Engineer: A proline sitting within a helix is what catches the eye on this target, a MarR family winged helix-turn-helix transcriptional regulator from Mycobacteroides. Proteins of this family typically bind DNA and control transcription. Here are the two chains to discuss.
Target sequence: MKNSLLGMDENEERAWRGLVLLHHKLFSHLERELIRRNGLSEPDFAVLMELLDAPEERIRFSNLRDNLGWQKSRLSKQISRMVSRGLVEKLAIDSDGRGVLIALTPEGQGTILGAIPRHYQDVRQWFIDSLSSDQLESIAQSSQAILANLPAE
Starting binder, a 65-residue minibinder: SERRRRIKRTARKEAKRSERIAEKAKVYLADNPDLSDQEQAETRDAIENFERYKRYAERVANAPD

Backbone model:
């Protein structure tokens, strides 16, 4: 019957613990390799990827925050660290003083483009190649269902 | 359904994102002839993977209901 510490049955408990273990073990492995090869933490990589995709490789701070799903204070601290490392820069918006553009520097561009090839080979090796097509589709559908149920930030 | 429309909208965005990154990686490869043979090969493989994902995402976006 169903009587776990969290009121979950056996299948629910296995699914939840499996997700927790993936988060800790798989993503930590991917980040360790990214740091070792490219000197980038996962938050560094996420910011640089959003900038790489943005028009003119710059984006309003508020849009970057929304795209990443981060709190303002977390993003502000991360950007300051990346400015200090020369990967990004802040540009003031003259029109109304409402915000700041975050822009990719030439060094930041070279860093993210140099990191992408091996990082995505690691994702293929450790995540994609471990799963069947049906399993990948199931993960995609389940992720969408959970994300659709989360409250807006 | 609204769920299918969201899946298709997301797939279109992902296809465009993959296309833009692949194109920037091609420029990077051309602009950096001093990359090692291994780095060049890894970059070409990444470009191919982004282009493959673009084509997959386009198929999802264009799938019949």
């Amino acid at each position: 019957m169903k009587n776990s510490l969290l009121g979950m049955d056996e299948n629910e408990e296995r699914a939840w613990r499996g997700l927790v273990l993936l988060h800790h073990k798989l993503f930590s492995h991917l980040e360790r390799e990214l740091i070792r090869r490219n000197g980038l933490s996962e938050p560094d990589f996420a910011v640089l990827m959003e900038l790489l995709d943005a028009p003119e490789e710059r984006i309003r701070f508020s849009n970057l925050r929304d795209n990443l799903g981060w709190q303002k204070s977390r993003l502000s601290k991360q950007i300051s660290r990346m400015v200090s490392r020369g990967l990004v820069e802040k540009l003031a918006i003259d029109s109304d003083g409402r915000g700041v553009l975050i822009a990719l520097t030439p060094e930041g561009q070279g860093t993210i483009l140099g990191a992408i090839p091996r990082h995505y080979q690691d994702v293929r090796q450790w995540f994609i190649d471990s799963l069947s097509s049906d399993q990948l589709e199931s993960i995609a559908q389940s992720s969408q269902a959970i994300l659709a149920n989360l409250p807006a930030e | 359904s609204e769920r299918r429309r969201r899946i298709k909208r997301t797939a279109r965005k992902e296809a465009k994102r993959s296309e833009r990154i692949a194109e920037k990686a091609k420029v990077y490869l051309a602009d950096n002839p001093d990359l090692s043979d291994q780095e060049q090969a890894e970059t070409r493989d990444a470009i191919e993977n982004f282009e493959r994902y673009k084509r997959y995402a386009e198929r999802v976006a264009n799938a019949p209901d």

Engineer: That proline is the target's P117. What surrounds it, and how does the starting binder meet the site?

Analyst: P117 sits in a largely nonpolar stretch with L113, G114, I116 and Y120, and the positively charged R118 is next door. A second region of the target offers L52 beside the acidic E50, D53 and E57. In the starting model, the binder's helix 1 sets R17, R20 and K24 against the acids, with I21 on L52 and Y28 on L113 and G114. Its helix 2 places T43 and A46 on P117, F50 on I116 and Y120, and E42 opposite R118.

Engineer: How solid is all this?

Analyst: The structures are computed, and whether each change helps or hurts binding is likewise a computational prediction that no measurement has confirmed. By "the template" I mean the best predicted design so far, which is the starting binder for now.

Engineer: The first mutant carries I7N and R52Y. On helix 1, I7 packs against the target's Q144; on helix 2, R52 lies near the target's R124, a like charge. Is this mutant worth pursuing for binding?

Analyst: No, it is predicted to bind worse, so the template stays. Neither N7 nor Y52 is placed with confidence. Asparagine is smaller and more polar than isoleucine, so a lost nonpolar contact may contribute, but the pair can't be split into separate effects.

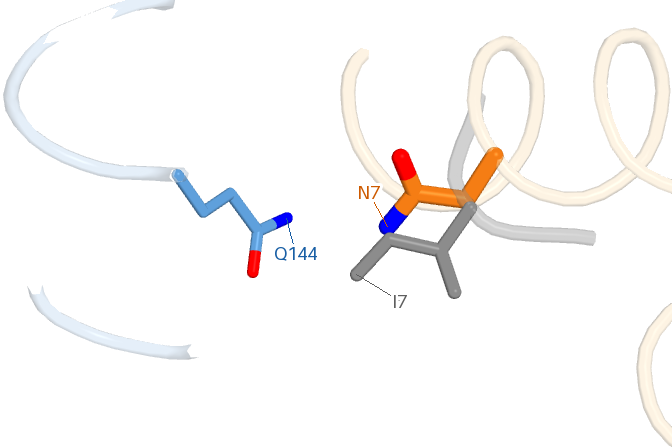
Close-up of I7N, with the old side chain in gray, the new one in orange and the target's Q144 in blue. Dashes in these pictures mark polar contacts in a single prediction; the discussion ignores those that don't recur across predictions.

Engineer: Next is K16G, on helix 1. K16 has no lasting contact with the target. Does this mutant bind the target less well than the template?

Analyst: No, it is predicted to bind better, a plain gain, and G16 is carried forward. The glycine doesn't touch the target either, so the contacts don't explain the result. Glycine usually makes a helix more flexible, so this isn't a gain that general chemistry would lead us to expect.

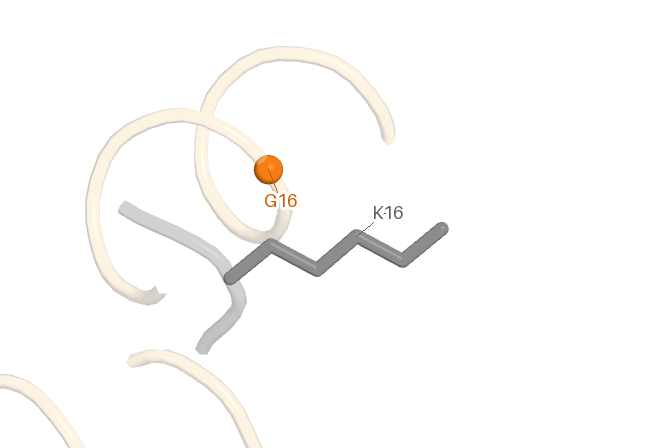
Close-up of K16G, with no target residue near enough to be drawn.

Engineer: Now Q38W with E42M, both on helix 2. Q38 only grazes the target's R118, while E42 forms a salt bridge with R118 and rests on P117. I'm curious whether this pair leaves the target bound more firmly than the template does.

Analyst: No, less firmly, and by a large predicted margin. The template is kept. The model gives no reliable position for W38 or M42. Methionine has no charge to pair with R118, which may be part of the problem, though the tryptophan changes at the same time.

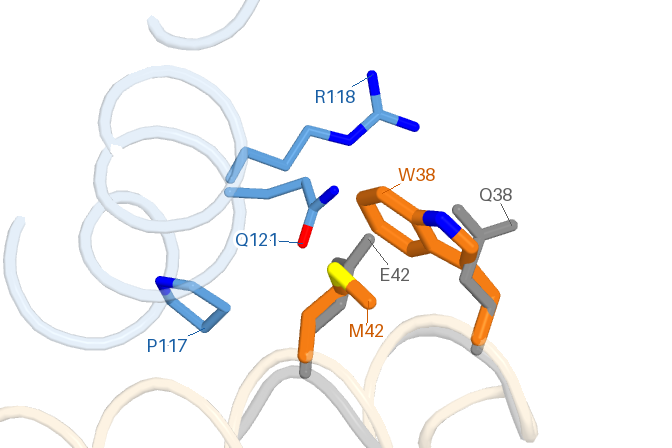
Close-up of E42M and Q38W, with the target's P117, R118 and Q121.

Engineer: A46Q is a single replacement on helix 2. A46 is a small residue packed against P117. Can the change be regarded as beneficial for engagement of the target?

Analyst: No, it is predicted to be strongly detrimental, so A46 remains in the template. Q46 still meets P117 and also reaches Y120. Elsewhere, two hydrogen bonds disappear: one from the binder's R6 to the backbone of the target's A148, the other from D45 to the target's Q121. Whether those losses drive the drop is unclear from this mutant alone.

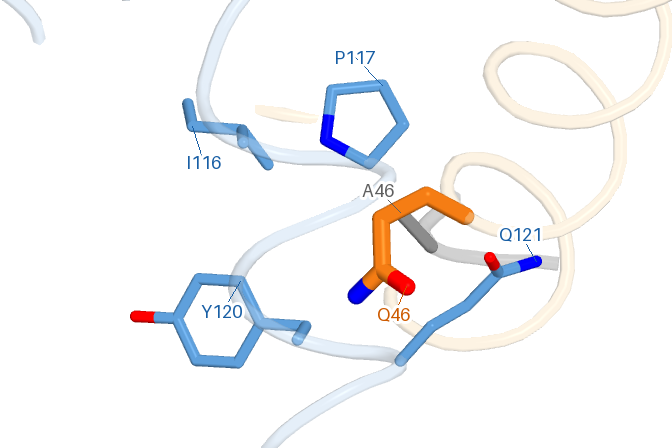
Close-up of A46Q, with the target's I116, P117, Y120 and Q121.

Engineer: The same A46Q now comes with A25L. A25, on helix 1, makes only slight contact with L113, and A46 packs on P117 as before. Describe the predicted binding consequence.

Analyst: Improvement, and a large one by prediction. L25 and Q46 both enter the template, alongside G16. L25 packs on L113 and P117, while Q46 again touches P117 and Y120. The same two hydrogen bonds are missing here, as is one from R20 to the backbone of D53, so those losses can't be decisive. Since A46Q alone is predicted to be poor, the difference between the two mutants is A25L. The likely reason is that leucine offers this nonpolar patch much more surface than alanine.

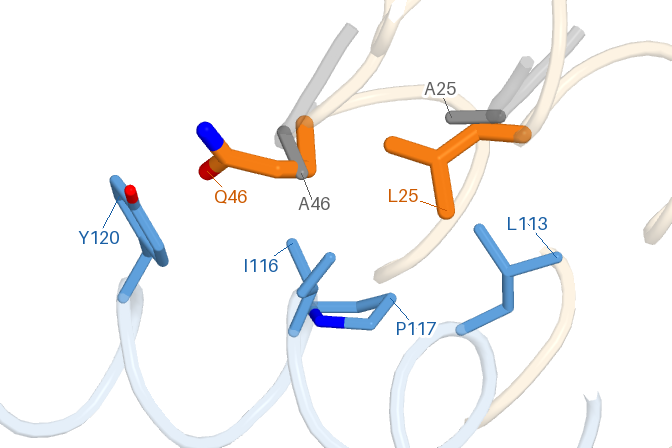
Close-up of A46Q and A25L, with the target's L113, I116, P117 and Y120.

Engineer: From that template, take R20H with Q46I. R20 on helix 1 forms a salt bridge with the target's D53, and Q46 on helix 2 packs on P117 and Y120. Summarise the consequence for binding.

Analyst: Reduced binding, by a plain predicted margin, so both old residues stay. I46 touches I116 as well as P117 and Y120, but H20 merely packs on D53. Nearby, K24 loses its hydrogen bond to the backbone of L52, and L25 moves from P117 to I116. R6 regains its bond to the backbone of A148. Histidine is often uncharged near neutral pH, so weaker charge pairing with D53 is a plausible cause, though Q46I may share the blame.

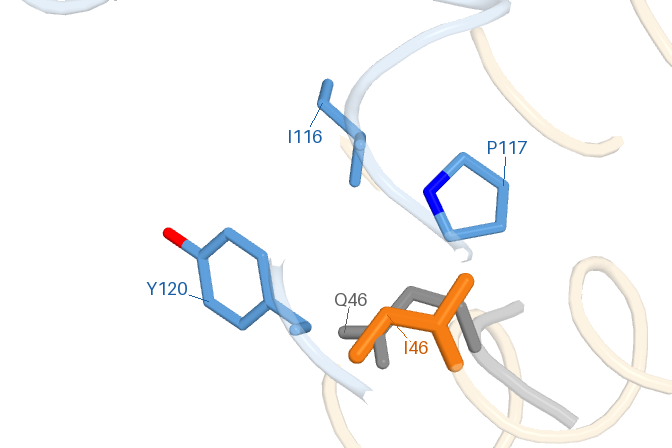
Close-up of Q46I, with the target's I116, P117 and Y120.

Engineer: Q38W returns, this time with T43F. Q38 barely reaches R118, and T43 packs on P117; both are on helix 2. Is this mutant worth pursuing for binding?

Analyst: No, the prediction is that it binds worse, and the template doesn't change. Yet W38 packs on R118, F43 covers both L113 and P117, and L25 gains I116. The contacts look richer, so they don't explain the decline. It is a useful reminder that larger aromatic residues can add contact without adding predicted affinity.

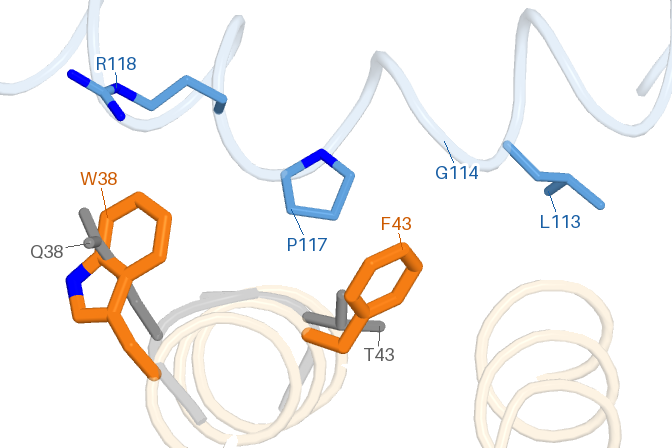
Close-up of T43F and Q38W, with the target's L113, G114, P117 and R118.

Engineer: What about N49S, on helix 2? N49 has no lasting contact with the target. Does the mutant bind less well than the template?

Analyst: No, it is predicted to bind just as well. With no gain to carry forward, N49 stays. S49 doesn't engage the target either, so swapping one small polar residue for another probably leaves the interface alone.

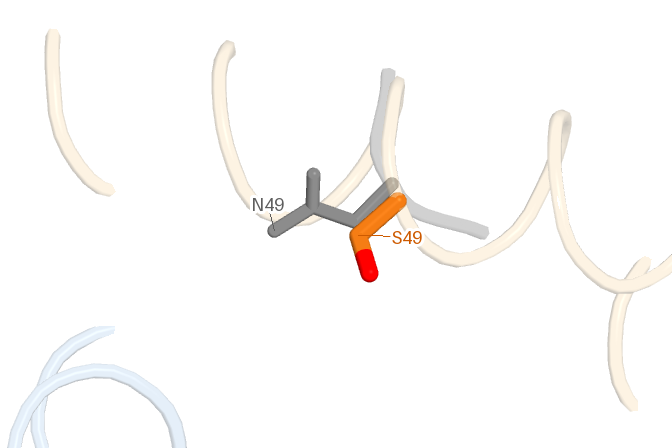
Close-up of N49S, with no target residue near enough to be drawn.

Engineer: R3K on helix 1 is paired with D45A on helix 2. In the current template, neither old residue holds a steady contact with the target. Does the pair leave the target bound more firmly?

Analyst: No, just as firmly, according to the prediction, and the template stands. K3 and A45 also make no steady contact. R3K keeps the positive charge, while D45A removes a negative one; away from the interface, neither seems to matter much.

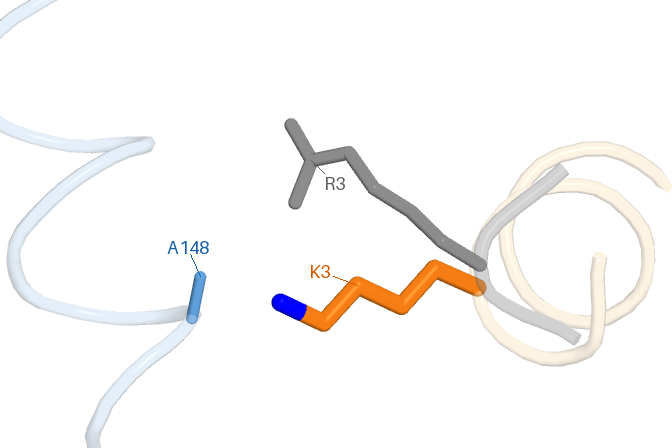
Close-up of R3K, with the target's A148.

Engineer: Then R5A, on helix 1, with E51L, on helix 2. Again, neither R5 nor E51 steadily touches the target. Can the pair be regarded as beneficial for engagement?

Analyst: No, it is predicted to be inconsequential, and the template is retained. A5 and L51 make no lasting contact. Both replacements remove a charge, but apparently too far from the target to shift the prediction.

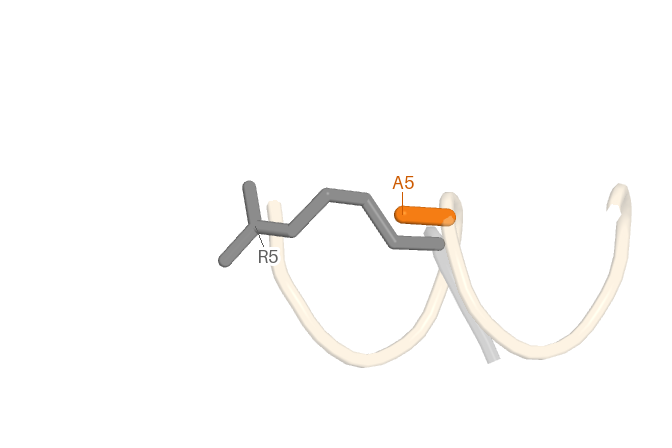
Close-up of R5A, with no target residue near enough to be drawn.

Engineer: Y28R and E42K come together. Y28 on helix 1 packs on L113 and G114, and E42 on helix 2 forms the salt bridge with R118. A verdict on the predicted binding consequence?

Analyst: Decline, plain in size, so Y28 and E42 stay. R28 keeps L113 but loses G114. K42 packs on R118 and Q121, placing one positive charge near another. That repulsion is a likely contributor, as is the loss of the aromatic ring at 28, but the pair doesn't tell us how much each matters.

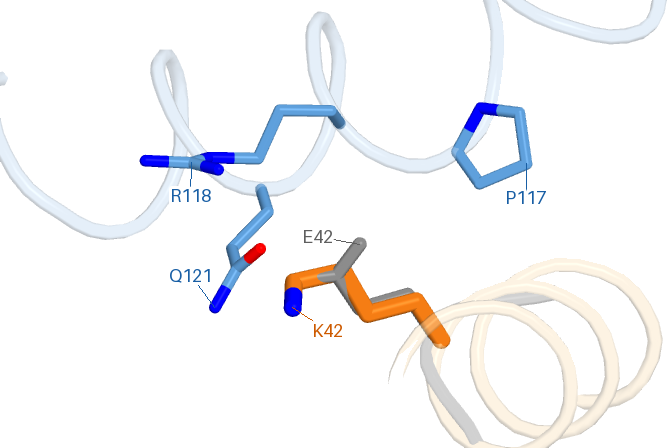
Close-up of E42K, with the target's P117, R118 and Q121.

Engineer: Consider R3K by itself. R3 is on helix 1, without a steady target contact. Summarise its consequence for binding.

Analyst: Unaltered binding, as predicted, and R3 remains in the template. K3 has no steady contact and the same positive charge, so little would be expected to change.

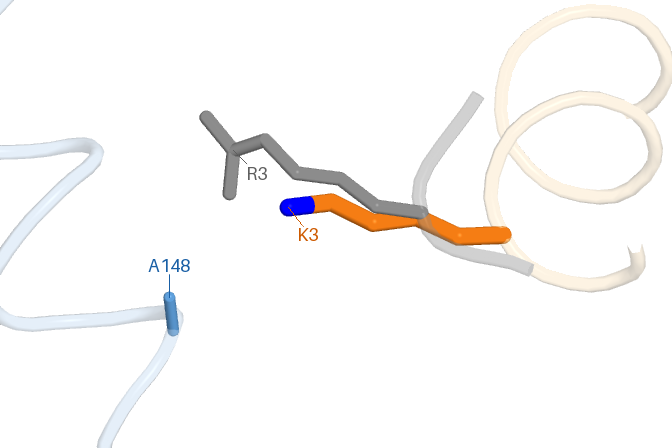
Close-up of R3K, with the target's A148.

Engineer: S18N is also on helix 1, where S18 makes no steady contact with the target. Is it worth pursuing for binding?

Analyst: Not for binding; the predicted strength is unchanged, and S18 is kept. N18 doesn't engage the target either. One uncharged polar residue replaces another, probably away from anything that matters to the interface.

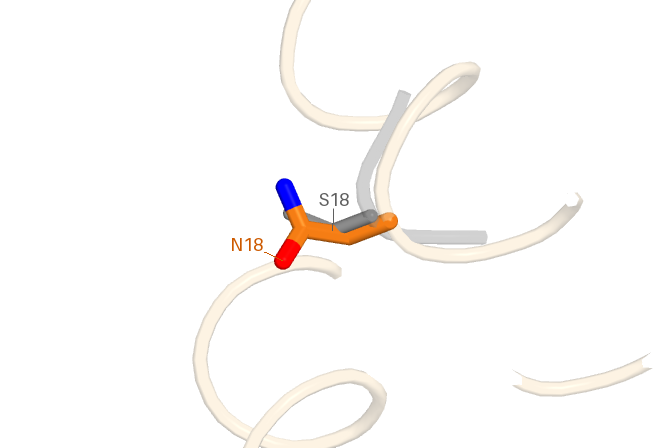
Close-up of S18N, with no target residue near enough to be drawn.

Engineer: L25F tests the helix 1 position that packs on L113 and P117. Does this mutant bind the target less well than the template?

Analyst: Yes, much less well by prediction, so L25 stays. The model can't place F25 confidently, which leaves its contacts unknown. Both side chains are nonpolar, so the likely difficulty is the size and shape of the aromatic ring.

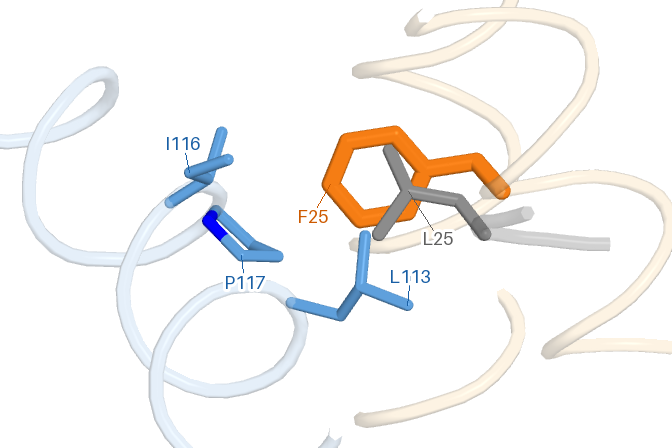
Close-up of L25F, with the target's L113, I116 and P117.

Engineer: R20H comes back, now with F50E. R20 pairs with D53, and F50 on helix 2 packs on I116 and Y120. I would like to know whether this leaves the target bound more firmly than the template does.

Analyst: No, less firmly, a plain predicted loss, and the template holds. H20 packs on D53 and hydrogen-bonds to the backbone of L52. E50 has no steady contact. Q46 gains I116, but I21 loses L52, and K24 loses its hydrogen bond to the backbone there. A charged glutamate is a poor substitute for phenylalanine against nonpolar I116, a probable factor, though R20H is present too.

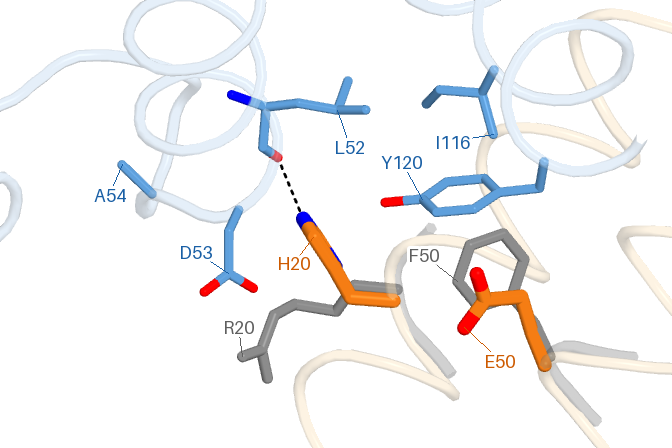
Close-up of R20H and F50E, with the target's L52, D53, A54, I116 and Y120.

Engineer: R20D with Q46L changes the same charged position differently. R20 has its salt bridge to D53, and Q46 touches P117 and Y120. Can this be regarded as beneficial for engagement?

Analyst: No, it is predicted to be highly detrimental, so neither replacement is kept. D20 makes no steady contact. L46 reaches I116, P117 and Y120, L25 trades P117 for I116, Y28 adds G110, and E42 packs on R118. Meanwhile, I21 and K24 stop packing on L52. An aspartate facing the acidic D53 should repel it, which is the likeliest reason, though Q46L could also contribute.

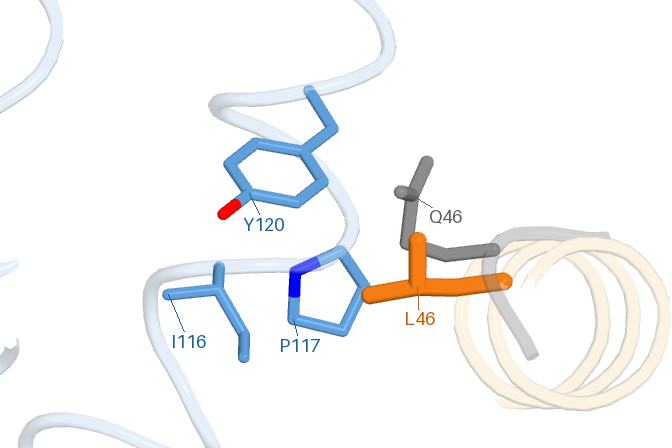
Close-up of Q46L, with the target's I116, P117 and Y120.

Engineer: Y28Q is a single replacement on helix 1. Y28 packs on L113 and G114. What is the predicted consequence?

Analyst: Decline, and a large one. Y28 stays. Q28 still packs on L113 but no longer on G114, while L25 picks up I116. With nothing else replaced, the effect belongs to this position, and the loss of the broad aromatic ring is the probable cause.

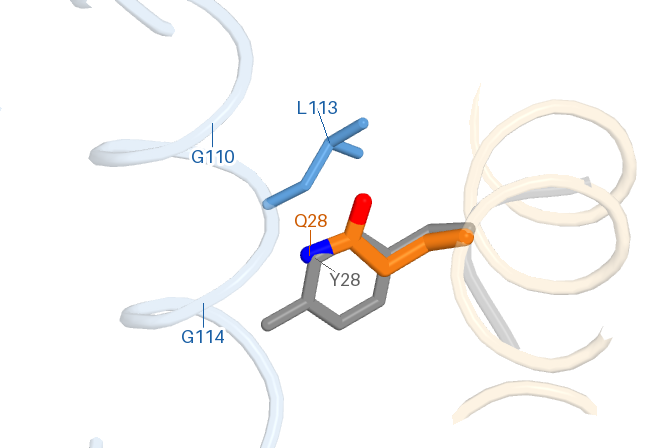
Close-up of Y28Q, with the target's G110, L113 and G114.

Engineer: L25F now joins I21V, both on helix 1. I21 packs on L52, and L25 on L113 and P117. Summarise the consequence for the target.

Analyst: Greatly reduced binding, by prediction, and the template is unchanged. Neither V21 nor F25 is confidently placed. L25F alone already predicts a large loss, so this mutant can't show what the slightly smaller valine does.

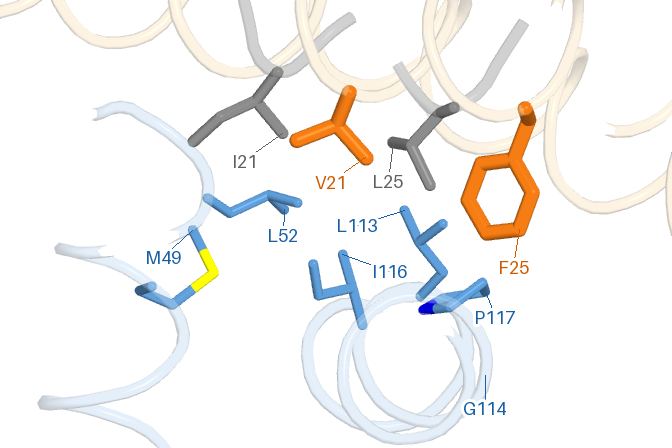
Close-up of L25F and I21V, with the target's M49, L52, L113, G114, I116 and P117.

Engineer: Y28S with E42Q replaces the tyrosine on L113 and G114, and the glutamate bridged to R118. Is this mutant worth pursuing for binding?

Analyst: No, it is predicted to bind far worse, leaving the template as it was. S28 touches only L113, Q42 hydrogen-bonds to Q121, and L25 gains I116. Serine lacks the aromatic ring, which fits the large loss with Y28Q. E42Q also removes the charge facing R118, but its share stays unresolved.

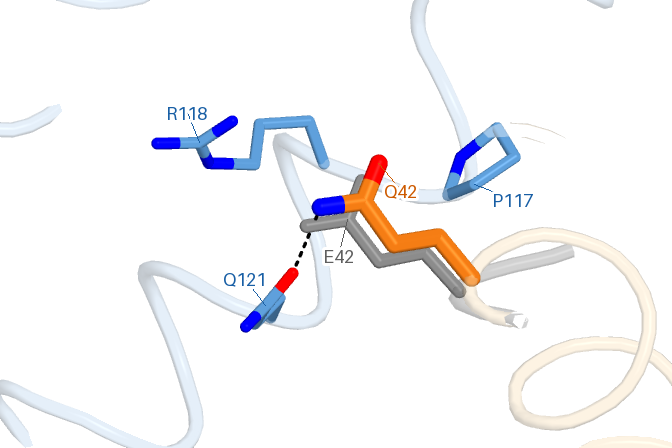
Close-up of E42Q, with the target's P117, R118 and Q121.

Engineer: So which design finishes as the best?

Analyst: The one with K16G, A25L and A46Q, predicted to bind far better than the starting binder.
Final design: SERRRRIKRTARKEAGRSERIAEKLKVYLADNPDLSDQEQAETRDQIENFERYKRYAERVANAPD

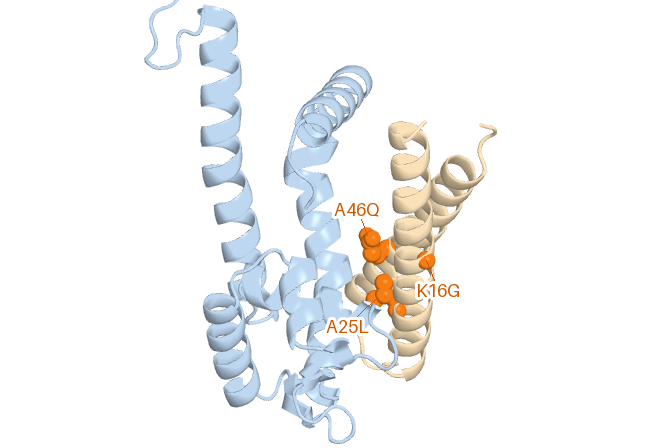
The whole final complex, with the target in pale blue, the binder in pale orange and the side chains that differ from the start as orange spheres.

Engineer: What, then, does this target want from a binder?

Analyst: The predictions favor two helices that serve two kinds of surface. Along helix 1, positive side chains suit the acidic patch: R17 meets E50 and D53, R20 meets D53, and K24 meets E57. Every mutant that replaces R20 is predicted to be worse, most severely with aspartate, although each also changes a second residue. I21 supplies a nonpolar contact to L52.

Engineer: And around P117?

Analyst: Leucine at 25 is the best supported choice: it improves on alanine in the presence of Q46, and phenylalanine is predicted to be much worse. Position 28 favors tyrosine's aromatic ring, since glutamine alone brings a large predicted loss. On helix 2, T43 and Q46 meet P117, and F50 gives I116 and Y120 a nonpolar partner. Q46 is favored only together with L25; on its own it is predicted to hurt. A negative charge at 42 suits R118, though the evidence there comes entirely from paired replacements.

Engineer: What is best avoided?

Analyst: An acid facing D53, a positive charge facing R118, and the assumption that a bulkier side chain must help. Q38W appears only in mutants predicted to be worse, though never alone. Positions away from the contacts, such as 3, 18 and 49, tolerate mild replacements but offer no predicted gain. K16G is the exception: it helps by prediction, for reasons the contacts don't reveal.